The target was cell division protein ZapA from Hoylesella saccharolytica: MAKDKRDKLKIRLTVYGKEFSVNTPREDEEYYRKAALLVTDLVNFYAERFNKHKEKDEIFLMTLIDVAFRFAKTAANTDAEPYKEVINMLSEEIEACLHETSDE

The starting binder was a nanobody, numbered sequentially along its chain: EVQLVESGGGLVEAGGSLRLSCVASGLDFDLYSMAWFRQVPGQEREFVSHIDWSGTSTYYADSVKGRFTISRDNAKNAMYLQMNELKPDDTAVYYCAALIGILGDIADPEMYKFWGQGTQVTVSS

Predicted starting complex, target first:
């Protein structure tokens, strides 16, 4: 399938109350919308459960590692090898941040 | 509207088996981890078992390990609990619950946003 940079749609995404504009082929719109919902749901979840003990940037990092972990686990099948090293590095750094903050 | 509906509870003799089902609607099921909790009147909800969003990681309370098996079928938006070698101490209302996040204590009921109405399991001696 050719990598075509033609912008077919300009869509507006709401992610945790923030709006983003994206240019996307029509067939990819559903993935952007699902991603926006997942991130919003995760930030809300972590904020609700941990807001007394975690600052906002820590909540966003928890959301980020959650998404990254899901990607890494799904990517563990045979067609995802190129992403393993990057994901491992990000996961280790995020975990270190969460552990250091949790000790307070 | 998110709904979780349990079924399969009932009365069974000690040593018997039951299979509980939880059918979900109104959510993107394959993004959620799922759990079973149980509650005896006057007691706090007790963690029974958890299965992650992918279905590949399962966890059990020590009191049910080896006797209960959790599973899920994402094509049917369903989660199951096979309960074997039932004991009178297993008598409780069993609840299914859904959790979007992967960080935190999966045995803490406060982590779970969506809950079913429960199904009664009664184990006679």
């Amino acid at each position: 399938m050719a990598k075509d940079k033609r912008d077919k749609l300009k869509i507006r995404l709401t992610v945790y109350g923030k709006e983003f504009s994206v240019n996307t082929p029509r067939e990819d719109e559903e993935y952007y919308r699902k991603a926006a919902l997942l991130v919003t749901d995760l930030v809300n979840f972590y904020a609700e459960r941990f807001n007394k003990h975690k600052e906002k940037d820590e909540i966003f990092l928890m959301t980020l590692i959650d998404v990254a972990f899901r990607f890494a686990k799904t990517a563990a099948n045979t067609d995802a090898e190129p992403y393993k090293e990057v994901i491992n590095m990000l996961s280790e750094e995020i975990e270190a941040c969460l552990h250091e903050t949790s000790d307070e | 509207e998110v709904q979780l509906v349990e079924s399969g509870g009932g009365l069974v003799e000690a040593g018997g088996s039951l299979r509980l089902s939880c059918v979900a609607s109104g959510l993107d099921f394959d993004l959620y981890s799922m759990a079973w909790f149980r509650q005896v009147p006057g007691q706090e909800r007790e963690f029974v078992s958890h299965i992650d969003w992918s279905g590949t990681s399962t966890y059990y309370a020590d009191s049910v390990k080896g006797r209960f098996t959790i599973s899920r079928d994402n094509a049917k938006n369903a989660m199951y609990l096979q309960m074997n070698e039932l004991k009178p101490d297993d008598t409780a209302v069993y609840y299914c619950a859904a959790l979007i996040g992967i960080l935190g204590d999966i045995a803490d009921p406060e982590m779970y946003k969506f809950w079913g109405q429960g199904t009664q399991v009664t184990v006679s001696s």

All structures and binding effects here were predicted rather than measured, and may be mistaken.

In the variant with binder mutations Thr56 to Trp and Leu103 to Phe, the predicted interaction with the target was preserved. Trp56 traded a hydrogen bond to target Lys73 for packing, and Phe103 reached more hydrophobic surface, but binder Met111 lost touch with target Arg49. The starting design remained the template, the running best that only an improvement could replace.

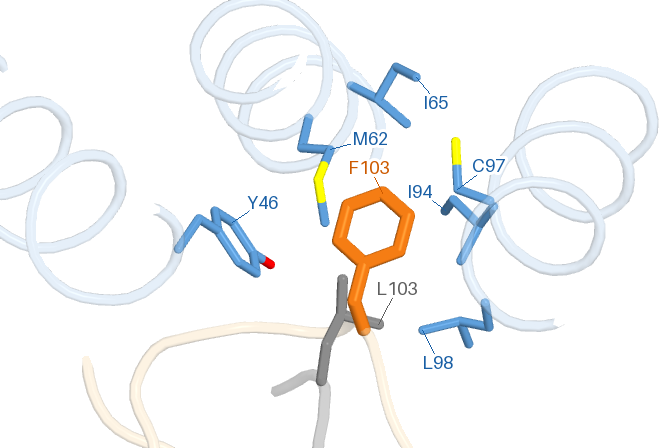
Leu103 to Phe (old side chain gray, new orange) near target Tyr46, Met62 and Ile65 (blue). Dashes in these pictures mark polar contacts in a single prediction; the text goes by what most predictions agree on, which may be fewer bonds.

With Ile100 to Thr, Gly101 to Trp and Lys113 to Tyr, the binder was predicted to hold the target far less firmly. No reliable pose emerged. Ile100 had rested against target Leu38, Leu42 and Phe45, a greasy patch probably ill suited to threonine, and tryptophan may not have fitted in glycine's place.

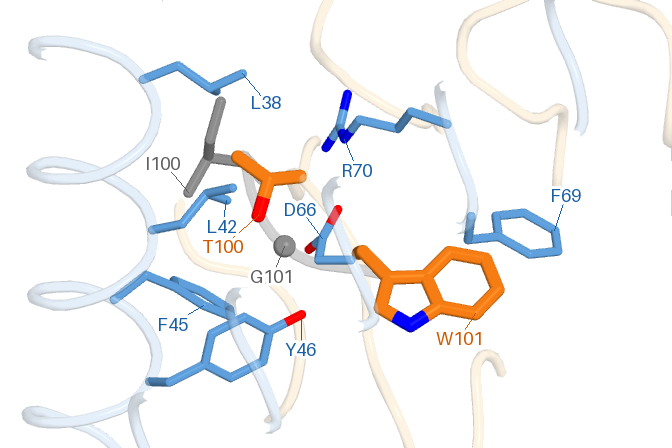
Ile100 to Thr and Gly101 to Trp near target Leu38, Leu42 and Phe45.

When Ile100 to Ala, Leu103 to Phe and Met111 to Asp were modeled, the complex's stability was essentially unaffected. Ala100 gave up isoleucine's contacts, while Phe103 reached target Ile65 and Asp111 formed a salt bridge with target Arg49. Gains and losses may have canceled.

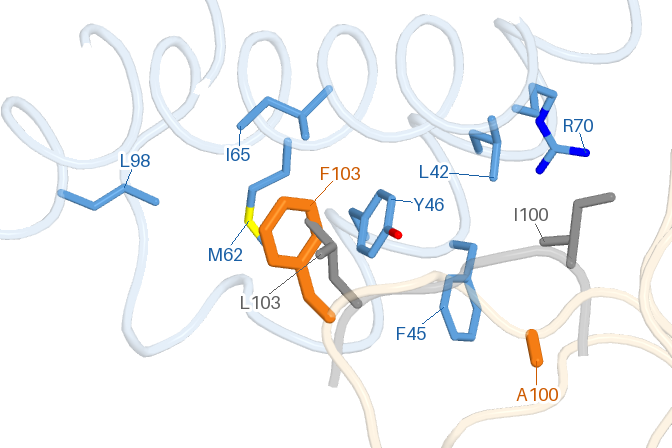
Leu103 to Phe and Ile100 to Ala near target Leu42, Phe45 and Ile65.

In the Trp53 to Tyr and Gly101 to Tyr variant, the predicted interaction was greatly weakened. The binder could not be placed with confidence. Gly101 had grazed target Leu42, Phe45 and Tyr46, so a ring there plausibly collided with them.

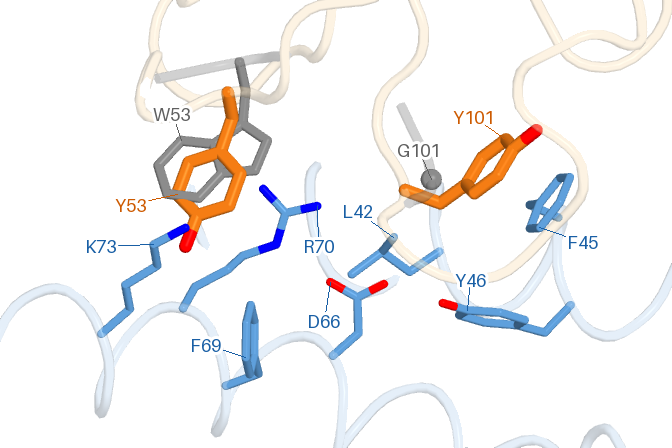
Gly101 to Tyr and Trp53 to Tyr near target Tyr46, Arg70 and Lys73.

With Leu103 to Trp and Glu110 to Phe, the binder was expected to hold the target about as firmly. Trp103 added packing against target Ile65 and a hydrogen bond to the target's Met62 backbone. Phe110 leaned on target Arg49 as binder Met111 lost that contact, perhaps an even exchange.

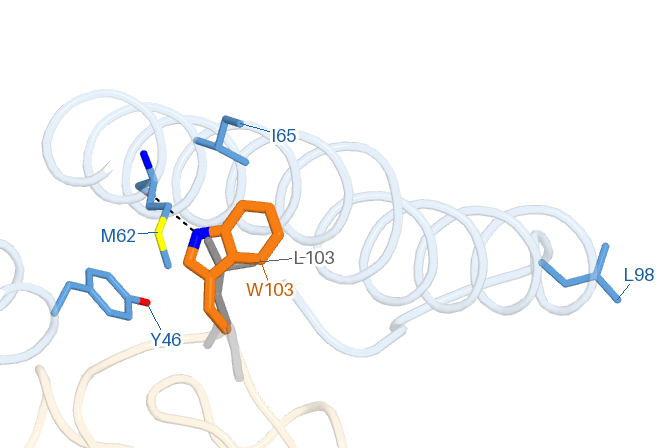
Leu103 to Trp near target Tyr46, Met62 and Ile65.

When Trp53 to Phe, Leu103 to Phe and Met111 to Asp were modeled, the complex was stabilized. Phe53 still lay against target Arg70 and Lys73, while Phe103 extended leucine's packing to target Ile65 and Asp66. Asp111 kept contact with target Phe45 and paired its negative charge with target Arg49. The last two mutations had brought no net gain alongside Ala100, so keeping Ile100 may have mattered. This variant became the template.

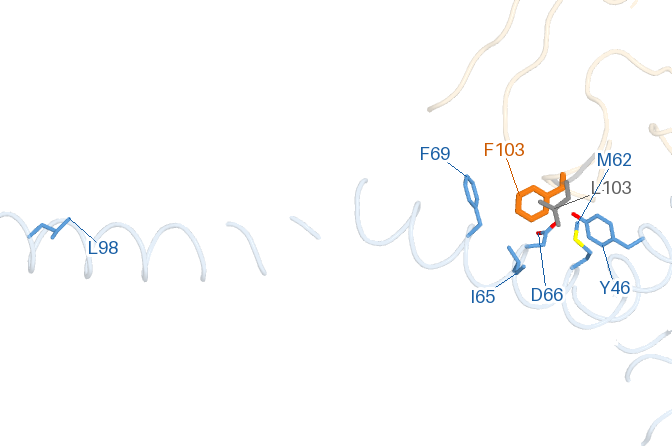
Leu103 to Phe near target Tyr46, Ile65 and Asp66.

In the Asp30 to Glu, Asp52 to Tyr and Ile100 to Val variant, the computed interaction was sharply weakened. There was no dependable structure to inspect. Tyrosine removed the charge that had paired with target Lys73, and valine shortened a hydrophobic anchor; either could have contributed.

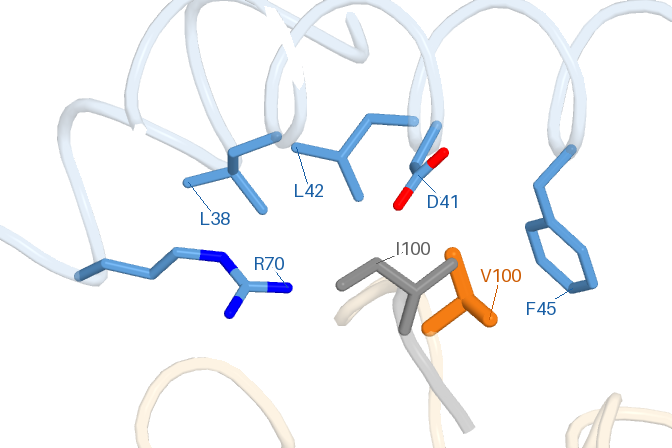
Ile100 to Val near target Leu38, Leu42 and Phe45.

With Leu31 to Gly and Leu99 to Phe, the binder was predicted to hold the target less firmly. Gly31 kept the backbone hydrogen bond to target Arg70 but had no side chain to cover target Lys34 and Leu38. Phe99 still met target Phe45, making position 31 the more visible loss, though not a proven cause.

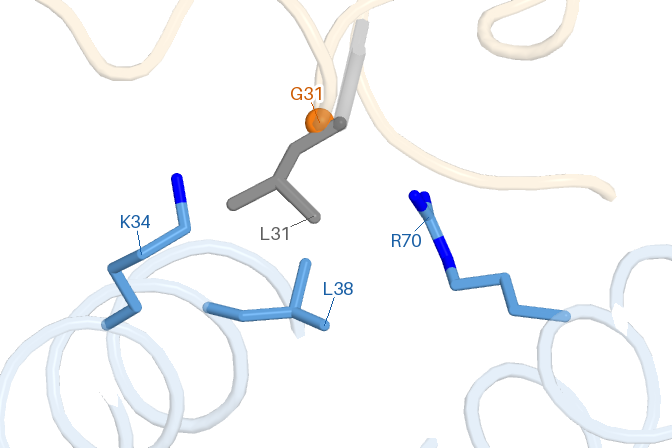
Leu31 to Gly near target Lys34, Leu38 and Arg70.

When Phe103 to Ser and Asp111 to Ala were modeled, the complex was strongly destabilized. Small, polar Ser103 lost the packing around target Tyr46 and the backbone hydrogen bond to it, and Ala111 could not form a salt bridge with target Arg49. Binder Asp108 took up that pairing, evidently without making up the difference.

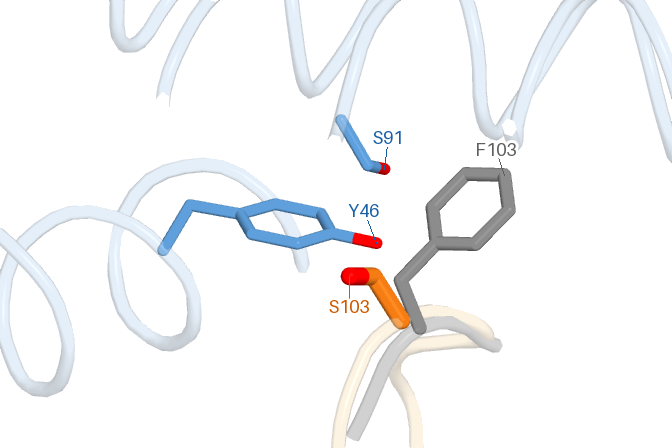
Phe103 to Ser near target Tyr46 and Ser91, with the old binder overlaid on the new pose.

In the Asp52 to Asn and Asp105 to Tyr variant, the predicted interaction was much weakened. Asparagine resembles aspartate in shape but is neutral, and both the salt bridge and binder Ser57's hydrogen bond to target Lys73 disappeared. Position 105 only brushed target Arg49 before and after, which pointed to the charge at 52 as the likelier cause.

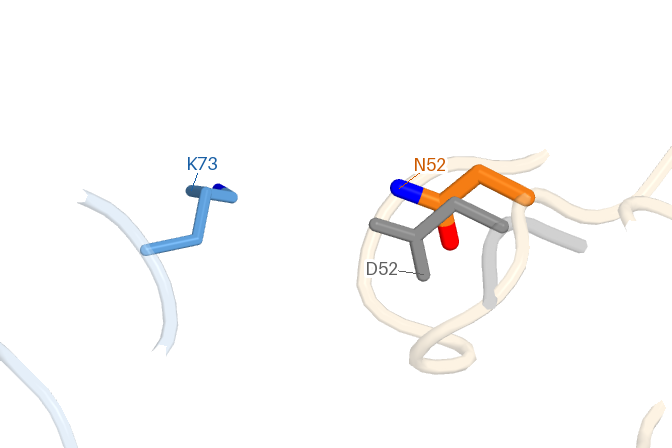
Asp52 to Asn near target Lys73.

With Gly101 to Asn and Asp105 to Tyr, the binder was expected to hold the target far less firmly. Its placement was unresolved. Crowding at 101 was again plausible, although Tyr105 was shared with the previous variant and could not be cleared.

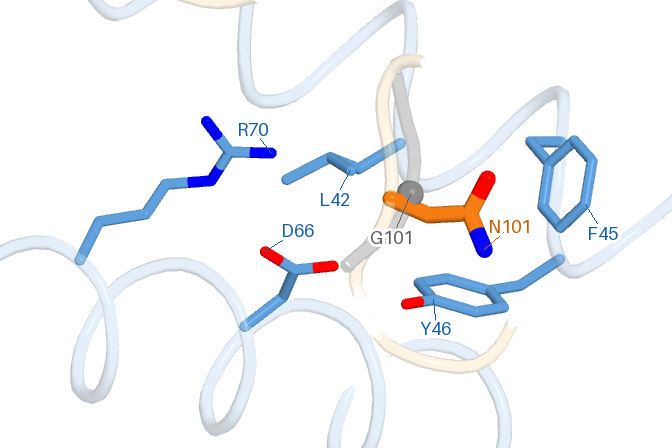
Gly101 to Asn near target Leu42, Phe45 and Tyr46.

When Ser54 to Gly and Thr56 to Trp were modeled, the complex was stabilized. Both old residues had merely skimmed target Lys73, whereas the broad ring of Trp56 spread over target Lys73, Thr74 and Asn77. Gly54 made no lasting contact but may have helped the loop seat the tryptophan, which had brought no net gain in the first variant. Both mutations joined the template.

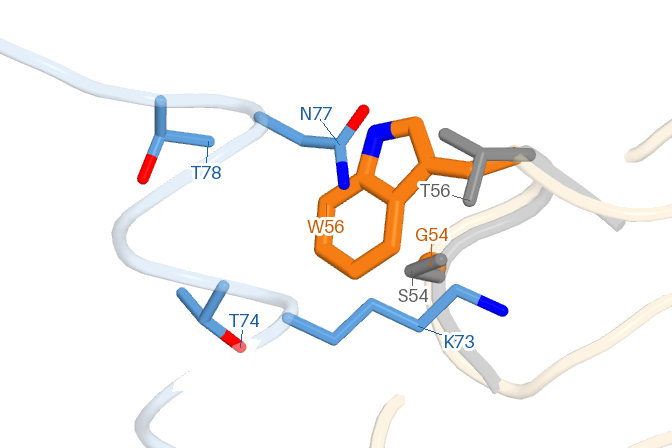
Thr56 to Trp and Ser54 to Gly near target Lys73, Thr74 and Asn77.

In the Ile100 to Val and Asp105 to Glu variant, the computed interaction was greatly weakened. Valine, one carbon shorter, no longer reached target Leu38 and Asp41, Glu105 made no steady contact, and binder Leu31, Phe103 and Asp111 each lost some packing. Size alone did not explain this, since the smaller Ala100 had been tolerated in a different combination.

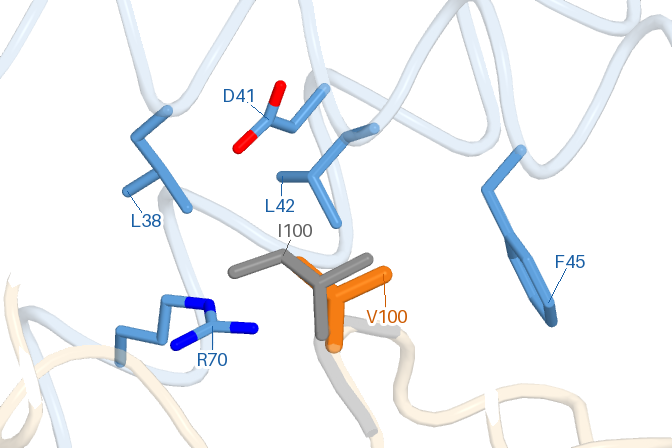
Ile100 to Val near target Leu38, Asp41 and Leu42.

With Phe53 to Tyr, Leu99 to Phe and Phe103 to Trp, the binder was predicted to hold the target less firmly. Tyr53 gained hydrogen bonds, but Phe99 scarcely met target Phe45. Trp103 shifted its contacts toward target Phe50 and Met62 and lost the backbone hydrogen bond to target Tyr46, suggesting that the bulkier loop sat less well.

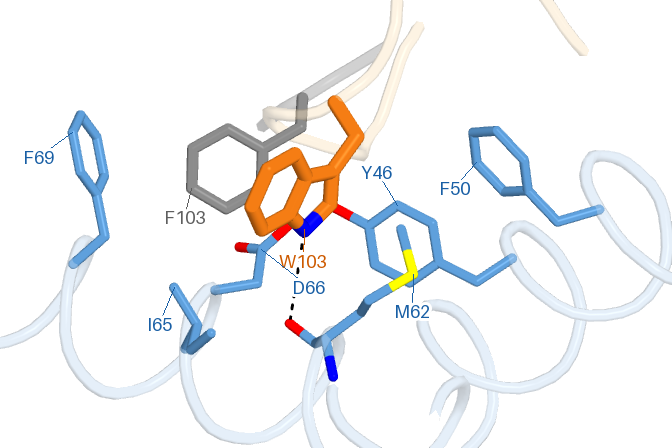
Phe103 to Trp near target Tyr46, Phe50 and Met62.

When Leu99 to Ile and Asp111 to Glu were modeled, the complex was about as stable as before. Ile99 still rested on target Phe45, and Glu111 left that ring but kept the salt bridge to target Arg49. Chemical character seemed to matter more here than exact shape.

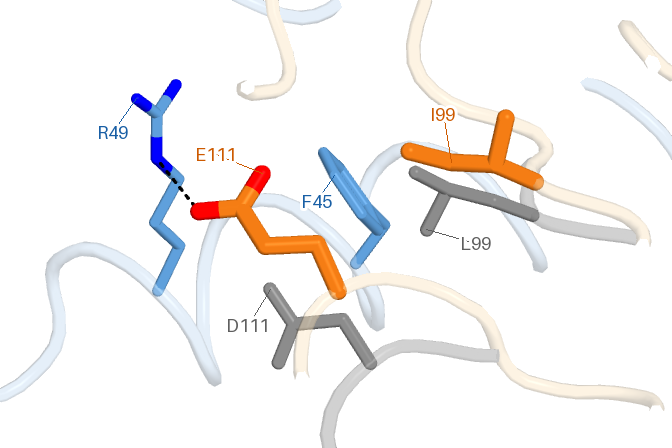
Asp111 to Glu and Leu99 to Ile near target Phe45 and Arg49.

In the Leu31 to Arg and Phe53 to Tyr variant, the predicted interaction was preserved. Tyr53 hydrogen-bonded to the target at Thr74 and the Arg70 backbone. Arg31 stayed against target Leu38, but binder positions 28, 30 and 31 all lost contact with target Lys34, possibly through charge repulsion.

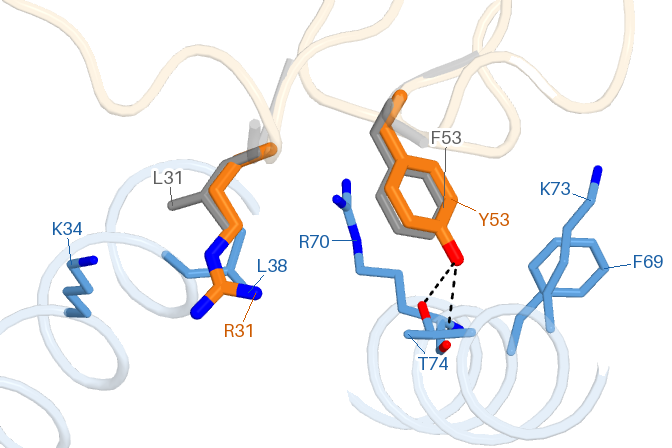
Leu31 to Arg and Phe53 to Tyr near target Lys34, Arg70 and Thr74.

With Trp56 to Tyr and Phe103 to Ile, the binder was expected to hold the target less firmly. Tyr56 kept tryptophan's partners. Ile103 picked up target Met62 but lost target Ile65, Asp66 and Phe69, probably because a short, branched side chain could not span the patch as a ring did.

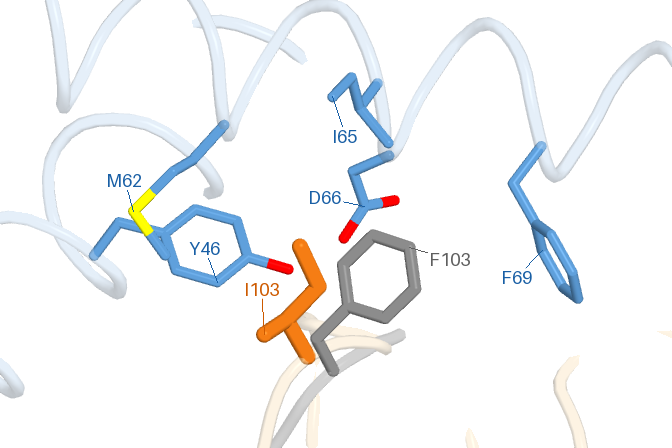
Phe103 to Ile near target Met62, Ile65 and Phe69.

When Tyr32 to Thr, Asp52 to Thr and Phe103 to His were modeled, the complex was severely destabilized. No trustworthy pose remained to apportion blame. The replaced residues had supplied, respectively, a hydrogen bond to target Asp41, the salt bridge to target Lys73 and packing around target Tyr46.

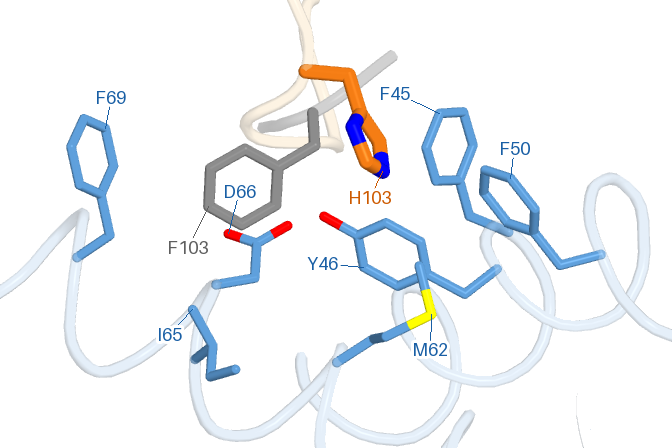
Phe103 to His near target Tyr46, Ile65 and Phe69.

In the Gly101 to Ser and Phe103 to Arg variant, the predicted interaction was weakened. The small serine found room, touching target Phe45 and hydrogen-bonding to target Tyr46. Arg103 retained only packing against that tyrosine, and its charge probably suited the largely hydrophobic patch poorly.

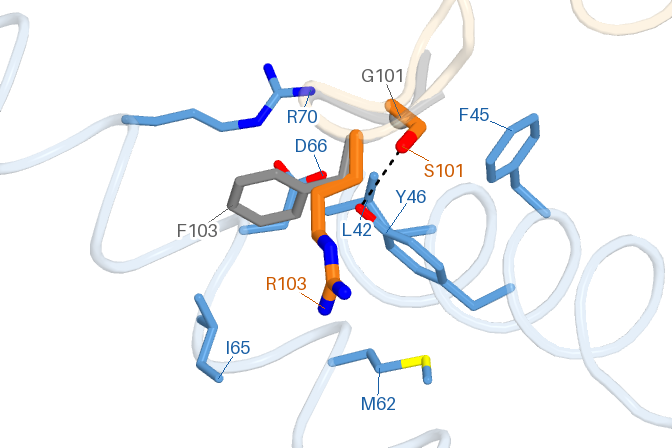
Phe103 to Arg and Gly101 to Ser near target Phe45, Tyr46 and Ile65.

The best design was therefore the template carrying Trp53 to Phe, Ser54 to Gly, Thr56 to Trp, Leu103 to Phe and Met111 to Asp. It was predicted to bind far better than the starting nanobody, with moderate confidence in the modeled interface.

Its sequence was: EVQLVESGGGLVEAGGSLRLSCVASGLDFDLYSMAWFRQVPGQEREFVSHIDFGGWSTYYADSVKGRFTISRDNAKNAMYLQMNELKPDDTAVYYCAALIGIFGDIADPEDYKFWGQGTQVTVSS

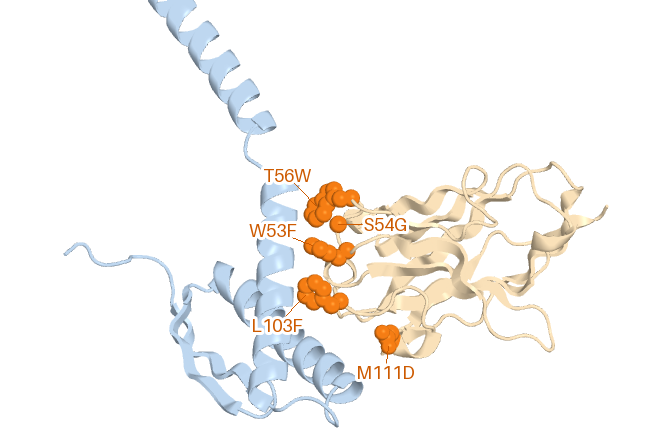
The final complex, with the target pale blue, the binder pale orange and the changed side chains as orange spheres.

The predictions favored a hydrophobic center laid across the target's helices: Ile100 on target Leu38, Leu42 and Phe45, leucine or isoleucine at 99, and Phe103 on target Tyr46, Ile65 and Phe69. Backbone hydrogen bonds from binder positions 100, 102 and 103 accompanied this packing. Around it they favored acidic side chains facing the target's positive charges, Asp52 for target Lys73 and aspartate or glutamate at 111 for target Arg49, along with aromatic rings at 53 and 56 and a side chain at 31 long enough to reach target Leu38.

The predictions disfavored variants with anything larger than serine at binder position 101, no charge at 52, valine at 100, phenylalanine at 99, or a small or polar residue at 103. Because every mutation was tested in combination, each of these preferences remained an inference.